# Substitutions in a nanobody against a DUF3135 protein

The surface covered by this nanobody was mostly helical. One stretch of helix offered glutamates and an isoleucine toward one end, and an asparagine, a histidine and a tyrosine toward the other, near a leucine and a lysine from later in the chain. It belonged to a DUF3135 domain-containing protein from Idiomarinaceae. All structures and binding outcomes described here were computed, not measured.

Target sequence: MNQPYYPVRNRRPQRERKPKPENLSYFEQAFSCLKQAPERIEILRENLAHYQQKKHLPKSAKAAITRFEYLLAVTEDPEEMERRVMEDSYEGRKFRQMPLLLKGLCPE

Starting nanobody: EVQLQASGGGLVQAGGSLRLSCAASRSDLEILRWGWYRQAPGKQRELVASISITGRTLYPDSVKGRFAISRDNAENTVYLQMNSLKPEDTAVYYCNTRIPFGEEFWGQGTQVTVSS

A model of the two together, with the target as the first chain:
Amino acid sequence: MNQPYYPVRNRRPQRERKPKPENLSYFEQAFSCLKQAPERIEILRENLAHYQQKKHLPKSAKAAITRFEYLLAVTEDPEEMERRVMEDSYEGRKFRQMPLLLKGLCPE
Amino acid sequence: EVQLQASGGGLVQAGGSLRLSCAASRSDLEILRWGWYRQAPGKQRELVASISITGRTLYPDSVKGRFAISRDNAENTVYLQMNSLKPEDTAVYYCNTRIPFGEEFWGQGTQVTVSS
Repeated sequence: MNQPYYPVRNRRPQRERKPKPENLSYFEQAFSCLKQAPERIEILRENLAHYQQKKHLPKSAKAAITRFEYLLAVTEDPEEMERRVMEDSYEGRKFRQMPLLLKGLCPE
Repeated sequence: EVQLQASGGGLVQAGGSLRLSCAASRSDLEILRWGWYRQAPGKQRELVASISITGRTLYPDSVKGRFAISRDNAENTVYLQMNSLKPEDTAVYYCNTRIPFGEEFWGQGTQVTVSS
């Protein structure tokens, strides 16, 4: 079991842009707006439809899109959606990789 | 810059029908949703129909079964077929469109008056 030695592989792990505390605030506000006006869930569906037509998306964006598609297939309850997306877990972090999916849920 | 031109309104007797249409001035928009709204004097604007890019439609109970929304993507046009009209349907009818991220454009409206 011998692998070639790679003495120089300048492959720095690209620092993923994880949600910071202010990004969590962004998601909290988006779900607050959705709870206040649940019909705005259609904007989330529209944003998903927009991105489903894109051929070249980062893997992290595709992972988030797939998760939101599944989430919307099993629930439309904004409280349940917020719980899943905001979970301090691997799955919650995957949901949060594409904040643009929630853009437009809040006025302004 | 983006204009939505609504037409087809008018005066009609109760029980009658009207067909509204609304066309967008630009063909380069990614229109994800068309909507028809109405507003009677002294009342809040309310949704009467919407249709998504996937063809999903929504109607409030007050018009369900009487109104039908459809879209023609090639002509950038949305239609509202209104049947079995009632005096309570009297309002200014507005079309709107939505592009990604909730951005909306509104038409100037067309008057529908239903006499008893």

Residues are numbered sequentially along each chain, not by an antibody scheme. In the binder's CDR1 loop, E30 hydrogen-bonded to target H50, L32 lay against target E46 and H50, and R33 formed a salt bridge with E46. In CDR2, R56 paired with target E42, close to the like charge of target R45. In CDR3, R98 reached target I43 and E46, P100 rested on target H50, and F101 sat among target N47, Y51, L100 and K103.

Each candidate was made from the best design so far, the incumbent, and compared with it.

## E30I

E30I, in CDR1, was predicted to weaken binding greatly. The glutamate had both hydrogen-bonded to target H50 and lain against it, whereas with isoleucine the model could not place the nanobody reliably. A hydrocarbon side chain cannot accept a hydrogen bond, which may explain the loss. The starting design remained the incumbent.

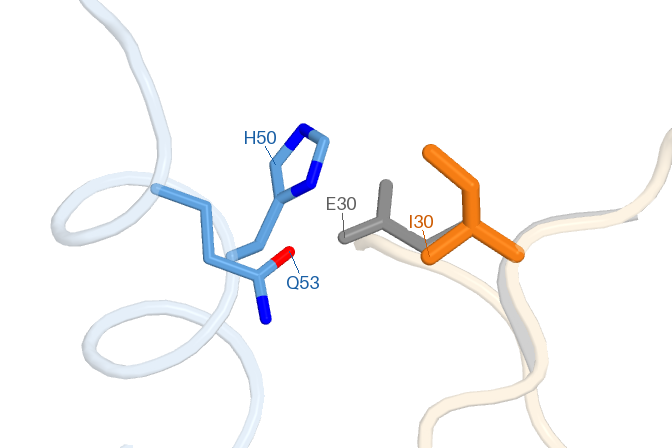
Binder E30I near target H50 and Q53, with the old side chain gray, the new one orange and the target's residues blue. These views use one predicted model apiece and draw its polar contacts as dashes; the discussion ignores those that don't recur across predictions.

## F101M

With F101M, in CDR3, predicted affinity fell sharply. Phenylalanine had nestled against target N47, Y51, L100 and K103 while its backbone hydrogen-bonded to N47. Methionine gave no dependable complex and was dropped. Although hydrophobic, its flexible chain probably could not stand in for a broad, rigid ring.

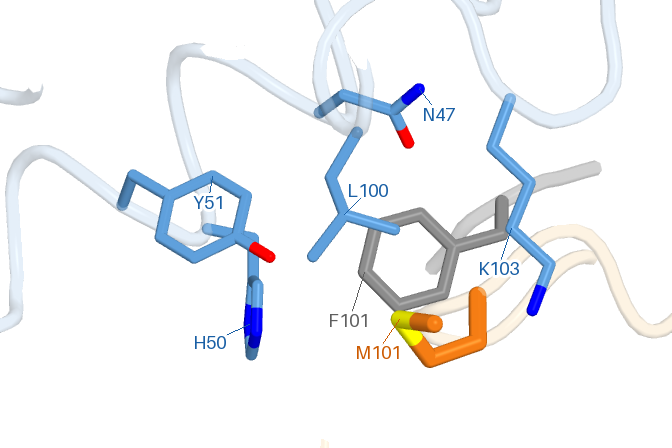
Binder F101M laid onto the earlier design's pose, with target N47, H50, Y51, L100 and K103.

## F101D

The F101D candidate was far less likely to bind, by the model, and was discarded. The ring's contacts gave way to an uncertain placement of the whole binder. Aspartate could in principle pair with target K103, but a short, charged side chain seems a poor match for neighbouring Y51 and L100.

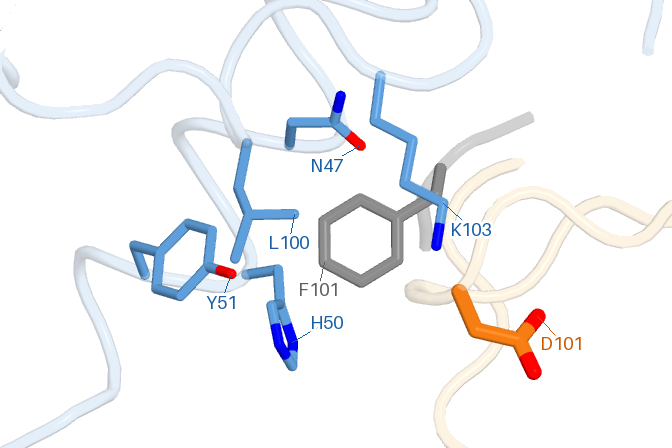
Binder F101D superimposed on the earlier pose, among target N47, H50, Y51, L100 and K103.

## E30Q

E30Q was expected to hurt badly and was not kept. Glutamine has nearly the shape of glutamate and can still form hydrogen bonds, yet the model no longer found a trustworthy arrangement against target H50. This suggested that the charged carboxylate mattered, beyond size or polarity alone.

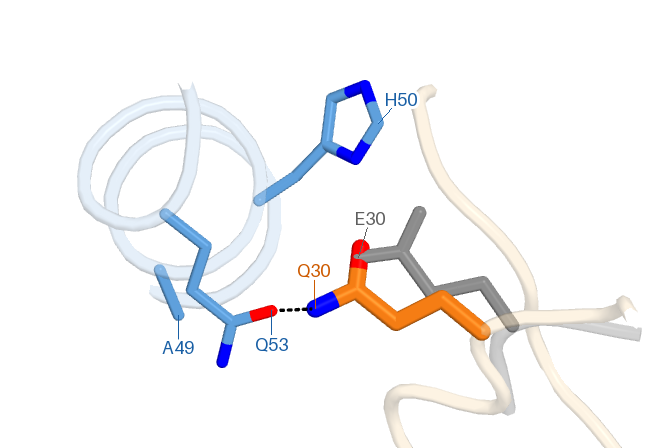
Binder E30Q beside target A49, H50 and Q53.

## F101Y

Predicted affinity dropped steeply with F101Y, so phenylalanine stayed. Tyrosine retained the ring that had met target N47, Y51, L100 and K103, but no convincing complex emerged. Its added hydroxyl may have lacked room, or may have had to shed water without gaining a partner.

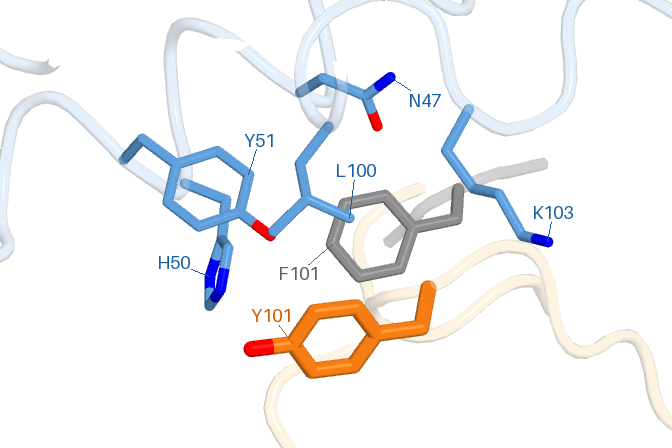
Binder F101Y with target N47, H50, Y51, L100 and K103.

## E30T

The E30T candidate was expected to be a much weaker binder and was set aside. Its position on the target was unresolved. Threonine carries a hydroxyl, but it is short and neutral, and probably could not reproduce glutamate's hydrogen bond to target H50.

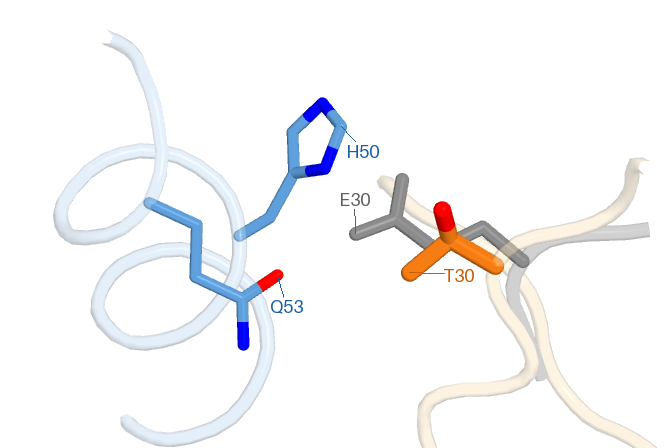
Binder E30T near target H50 and Q53.

## E30L

E30L made binding much less likely, by the model, and the incumbent stood. Leucine reaches farther than threonine, but it too left the docking in doubt. Nonpolar bulk apparently did not replace the polar contact with target H50.

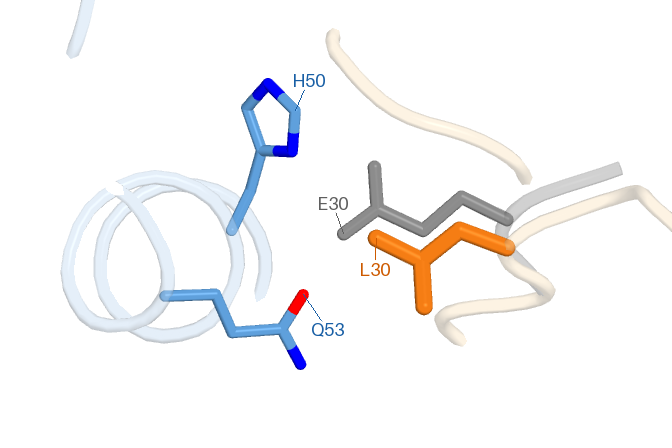
Binder E30L alongside target H50 and Q53.

## R98E

The charge reversal R98E, in CDR3, was predicted to weaken binding severely and was rejected. Arginine had lain against target I43 and E46 and formed a salt bridge with the latter. The glutamate version could not be docked with confidence, plausibly because it both removed that bridge and pointed a negative charge at an acidic patch.

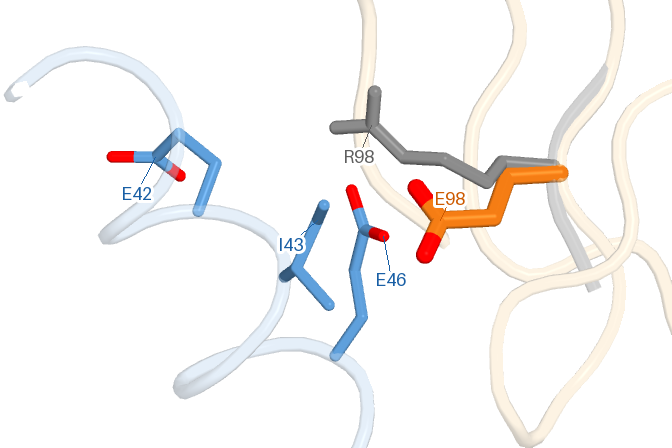
Binder R98E laid onto the earlier pose, with target E42, I43 and E46.

## G102T

G102T, also in CDR3, brought a large fall in predicted affinity and was not retained. Glycine had only grazed target I43, so that contact hardly explained why threonine left the model without a reliable complex. The loop may have needed glycine's small size or its unusual backbone freedom.

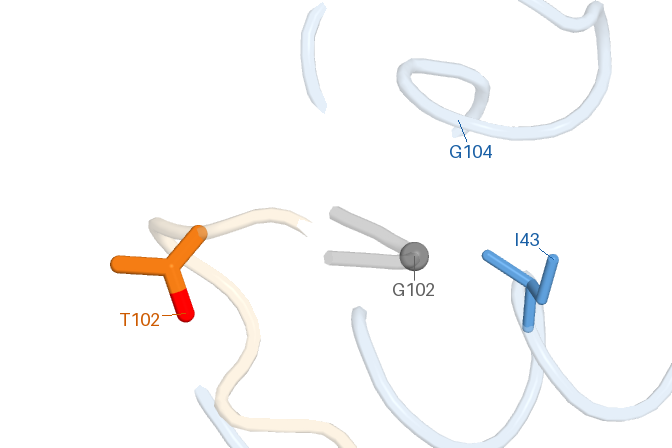
Binder G102T superimposed on the earlier pose, near target I43 and G104.

## E103L

E103L, in CDR3, was predicted to strengthen binding, and this candidate became the incumbent. Neither glutamate nor leucine made a persistent contact with the target, so the contacts did not explain the gain. Removing a negative charge from a binder facing several glutamates may have helped, as might a change in the loop's preferred shape.

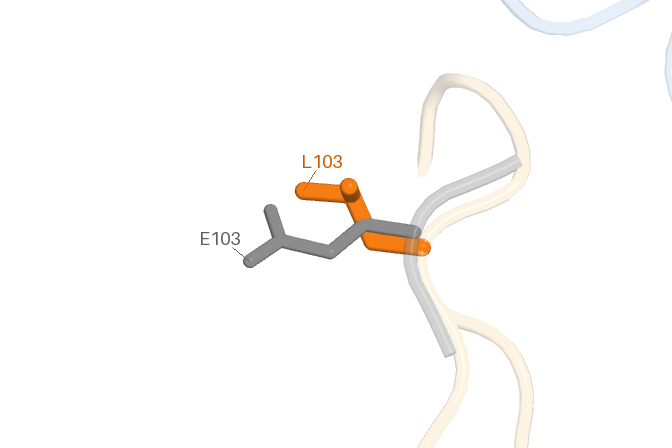
Binder E103L, with no target residue close enough to be drawn.

## R98V

Added to the E103L incumbent, R98V was expected to hurt greatly and was dropped. Arginine's contacts with target I43 and E46 gave way to an unsettled binding mode. Valine brings no repelling charge, so the two substitutions at this position together suggested that arginine's reach and salt bridge were valuable in themselves.

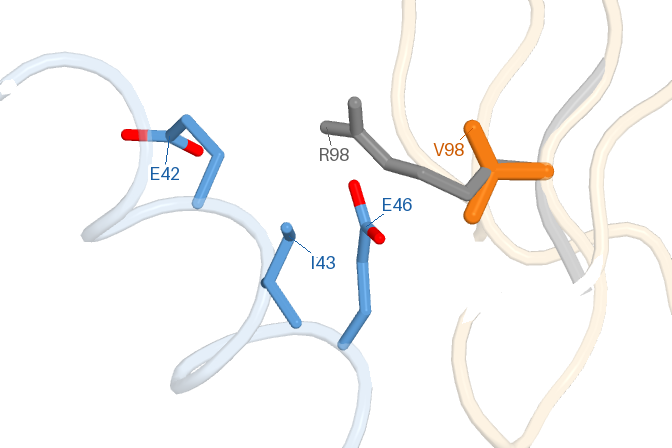
Binder R98V placed on the earlier pose, beside target E42, I43 and E46.

## F101D with E103L in place

On this incumbent, F101D was again expected to give a far weaker binder, and it was not kept. Here the phenylalanine had touched target N47, Y51 and K103 and retained its backbone hydrogen bond to N47. Aspartate once more yielded no credible complex, so E103L had apparently not made the ring dispensable.

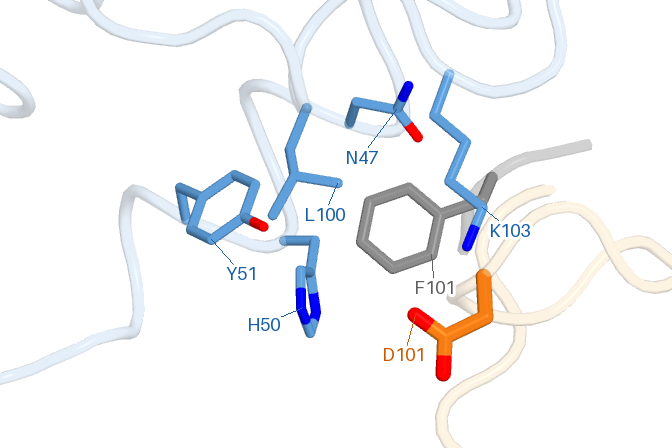
Binder F101D laid onto the earlier design's pose, with target N47, H50, Y51, L100 and K103.

## P100A

Predicted affinity rose with P100A, in CDR3, which joined E103L in the incumbent. Alanine rested against target H50 just as proline had, so no new partner at this position accounted for the gain. Proline's ring restricts the backbone, and releasing it may have let the loop, including the adjacent F101, settle more comfortably.

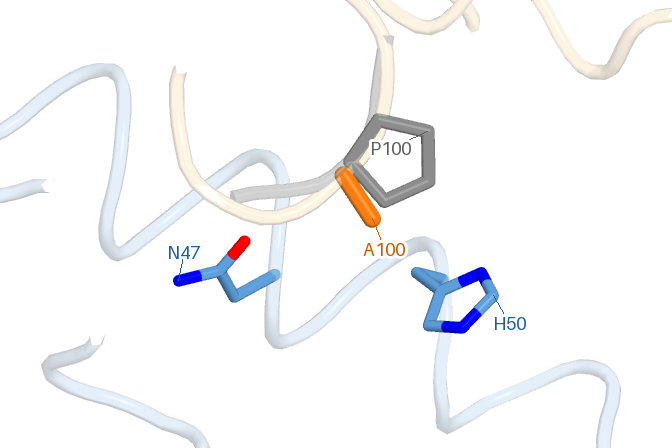
Binder P100A near target N47 and H50.

## T54D

T54D, in CDR2, was predicted to weaken binding and was discarded. Threonine had just brushed target A49, while aspartate made no lasting contact. Nearby, binder R56 lost its packing against target R45 and its salt bridge with target E76. The new carboxylate may have drawn that arginine away, which would show how a peripheral substitution can act through a neighbour.

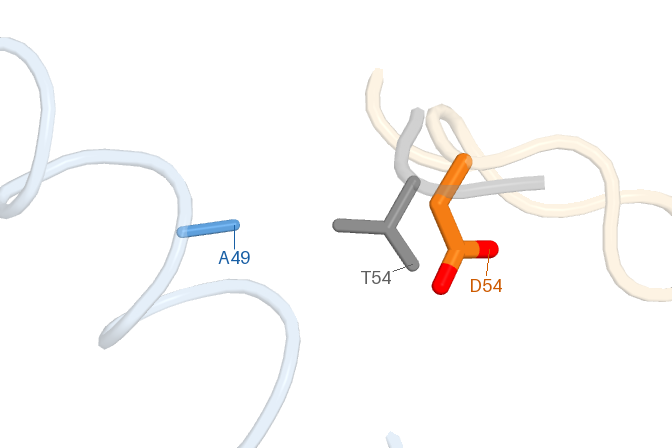
Binder T54D beside target A49.

## L29Y

L29Y, in CDR1, left predicted affinity essentially unchanged, and the incumbent kept its leucine. Neither side chain engaged the target consistently, which probably explains why a larger aromatic residue was tolerated without benefit.

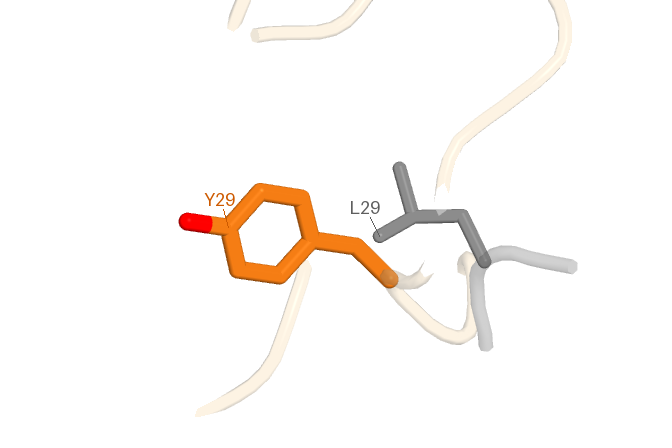
Binder L29Y, with no target residue near enough to show.

## E30I with P100A/E103L in place

In this setting E30I made the nanobody less likely to bind, by the model, and was rejected, although the penalty was milder than before. Isoleucine leaned on target Q53 in place of glutamate's hydrogen bond and packing with target H50. Binder R56 also lost its salt bridges to target E42 and E76 and its contact with target R45, hinting at a shift across the interface. P100A and E103L together may have made the complex more forgiving, but neither could be credited alone.

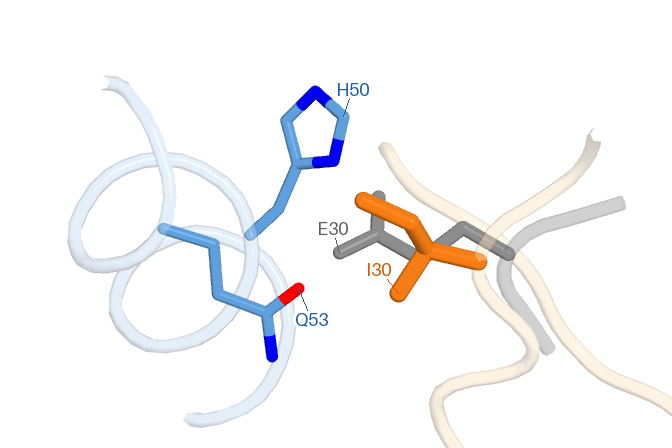
Binder E30I with target H50 and Q53.

## A100G

The A100G candidate was expected to be a much weaker binder, so alanine stayed. Alanine had touched target H50, and without its methyl group the model reached no firm placement. Glycine both removes the side chain and loosens the backbone. Taken with the proline result, this suggested a need for some contact with H50 and only moderate flexibility.

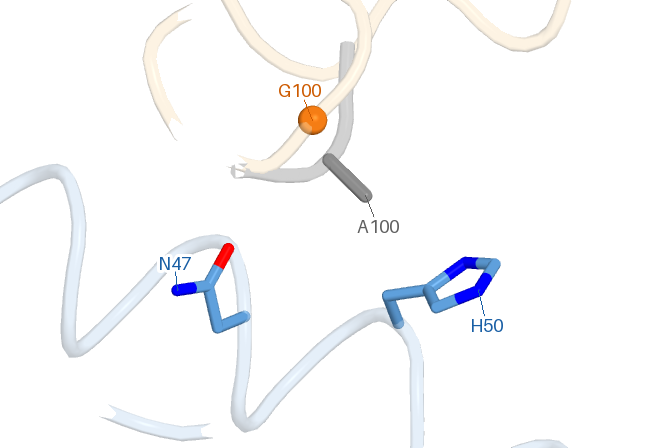
Binder A100G superimposed on the earlier pose, near target N47 and H50.

## L32F

With L32F, in CDR1, predicted affinity fell a long way, and the incumbent was retained. Leucine had fitted against target E46 and H50, one helical turn apart, whereas phenylalanine left the bound arrangement uncertain. The larger, flat ring was probably a poor fit for that space.

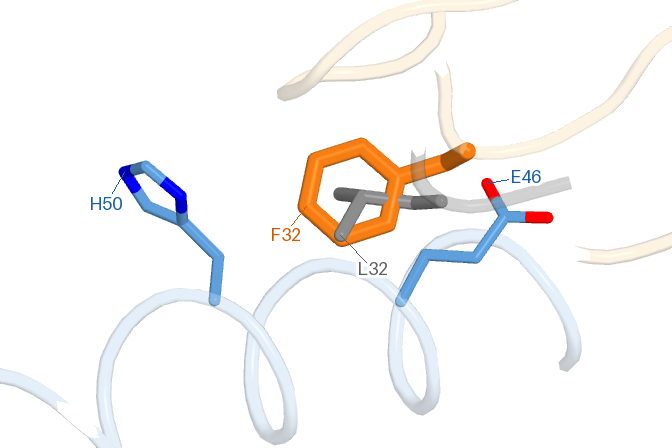
Binder L32F beside target E46 and H50.

## The final design: P100A/E103L

The best design overall carried P100A/E103L. It was expected to be a far stronger binder than the starting nanobody, and its interface was modelled with confidence.

Final sequence: EVQLQASGGGLVQAGGSLRLSCAASRSDLEILRWGWYRQAPGKQRELVASISITGRTLYPDSVKGRFAISRDNAENTVYLQMNSLKPEDTAVYYCNTRIAFGLEFWGQGTQVTVSS

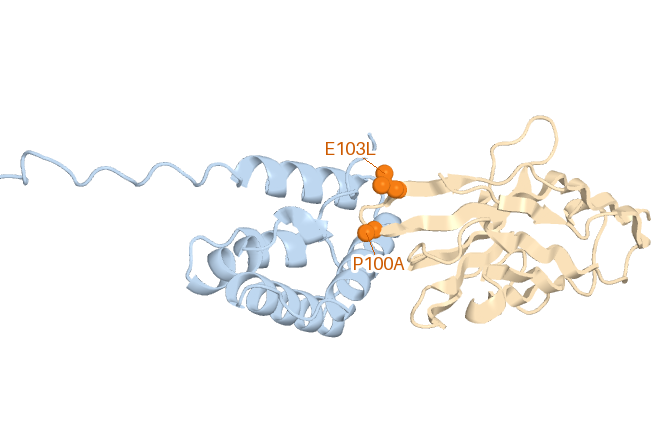
The whole final complex, with the target pale blue, the binder pale orange and the side chains changed by P100A/E103L as orange spheres.

## What the predictions favored

Around target H50, the predictions favored glutamate at binder position 30 for its hydrogen bond, leucine over phenylalanine at 32, and alanine over proline or glycine at 100. The patch formed by target N47, Y51, L100 and K103 was best served by a plain phenylalanine ring at binder position 101, where flexible, charged and hydroxyl-bearing replacements all fared much worse.

The acidic part of the target was met by binder arginines. In the final model, R98 formed a salt bridge with target E46 and lay against target I43, R33 touched E46, and R56 paired with target E42 and E76. Binder L58 also rested on E42. Of these binder residues only R98 was varied, and its long, positive side chain was strongly preferred.

At the binder's margins, the predictions favored glycine at 102 and leucine over glutamate at 103, and were indifferent to tyrosine at 29. They argued against adding acidic residues at 54, 98 or 101, removing the one at 30, and adding bulk at 32 or 102.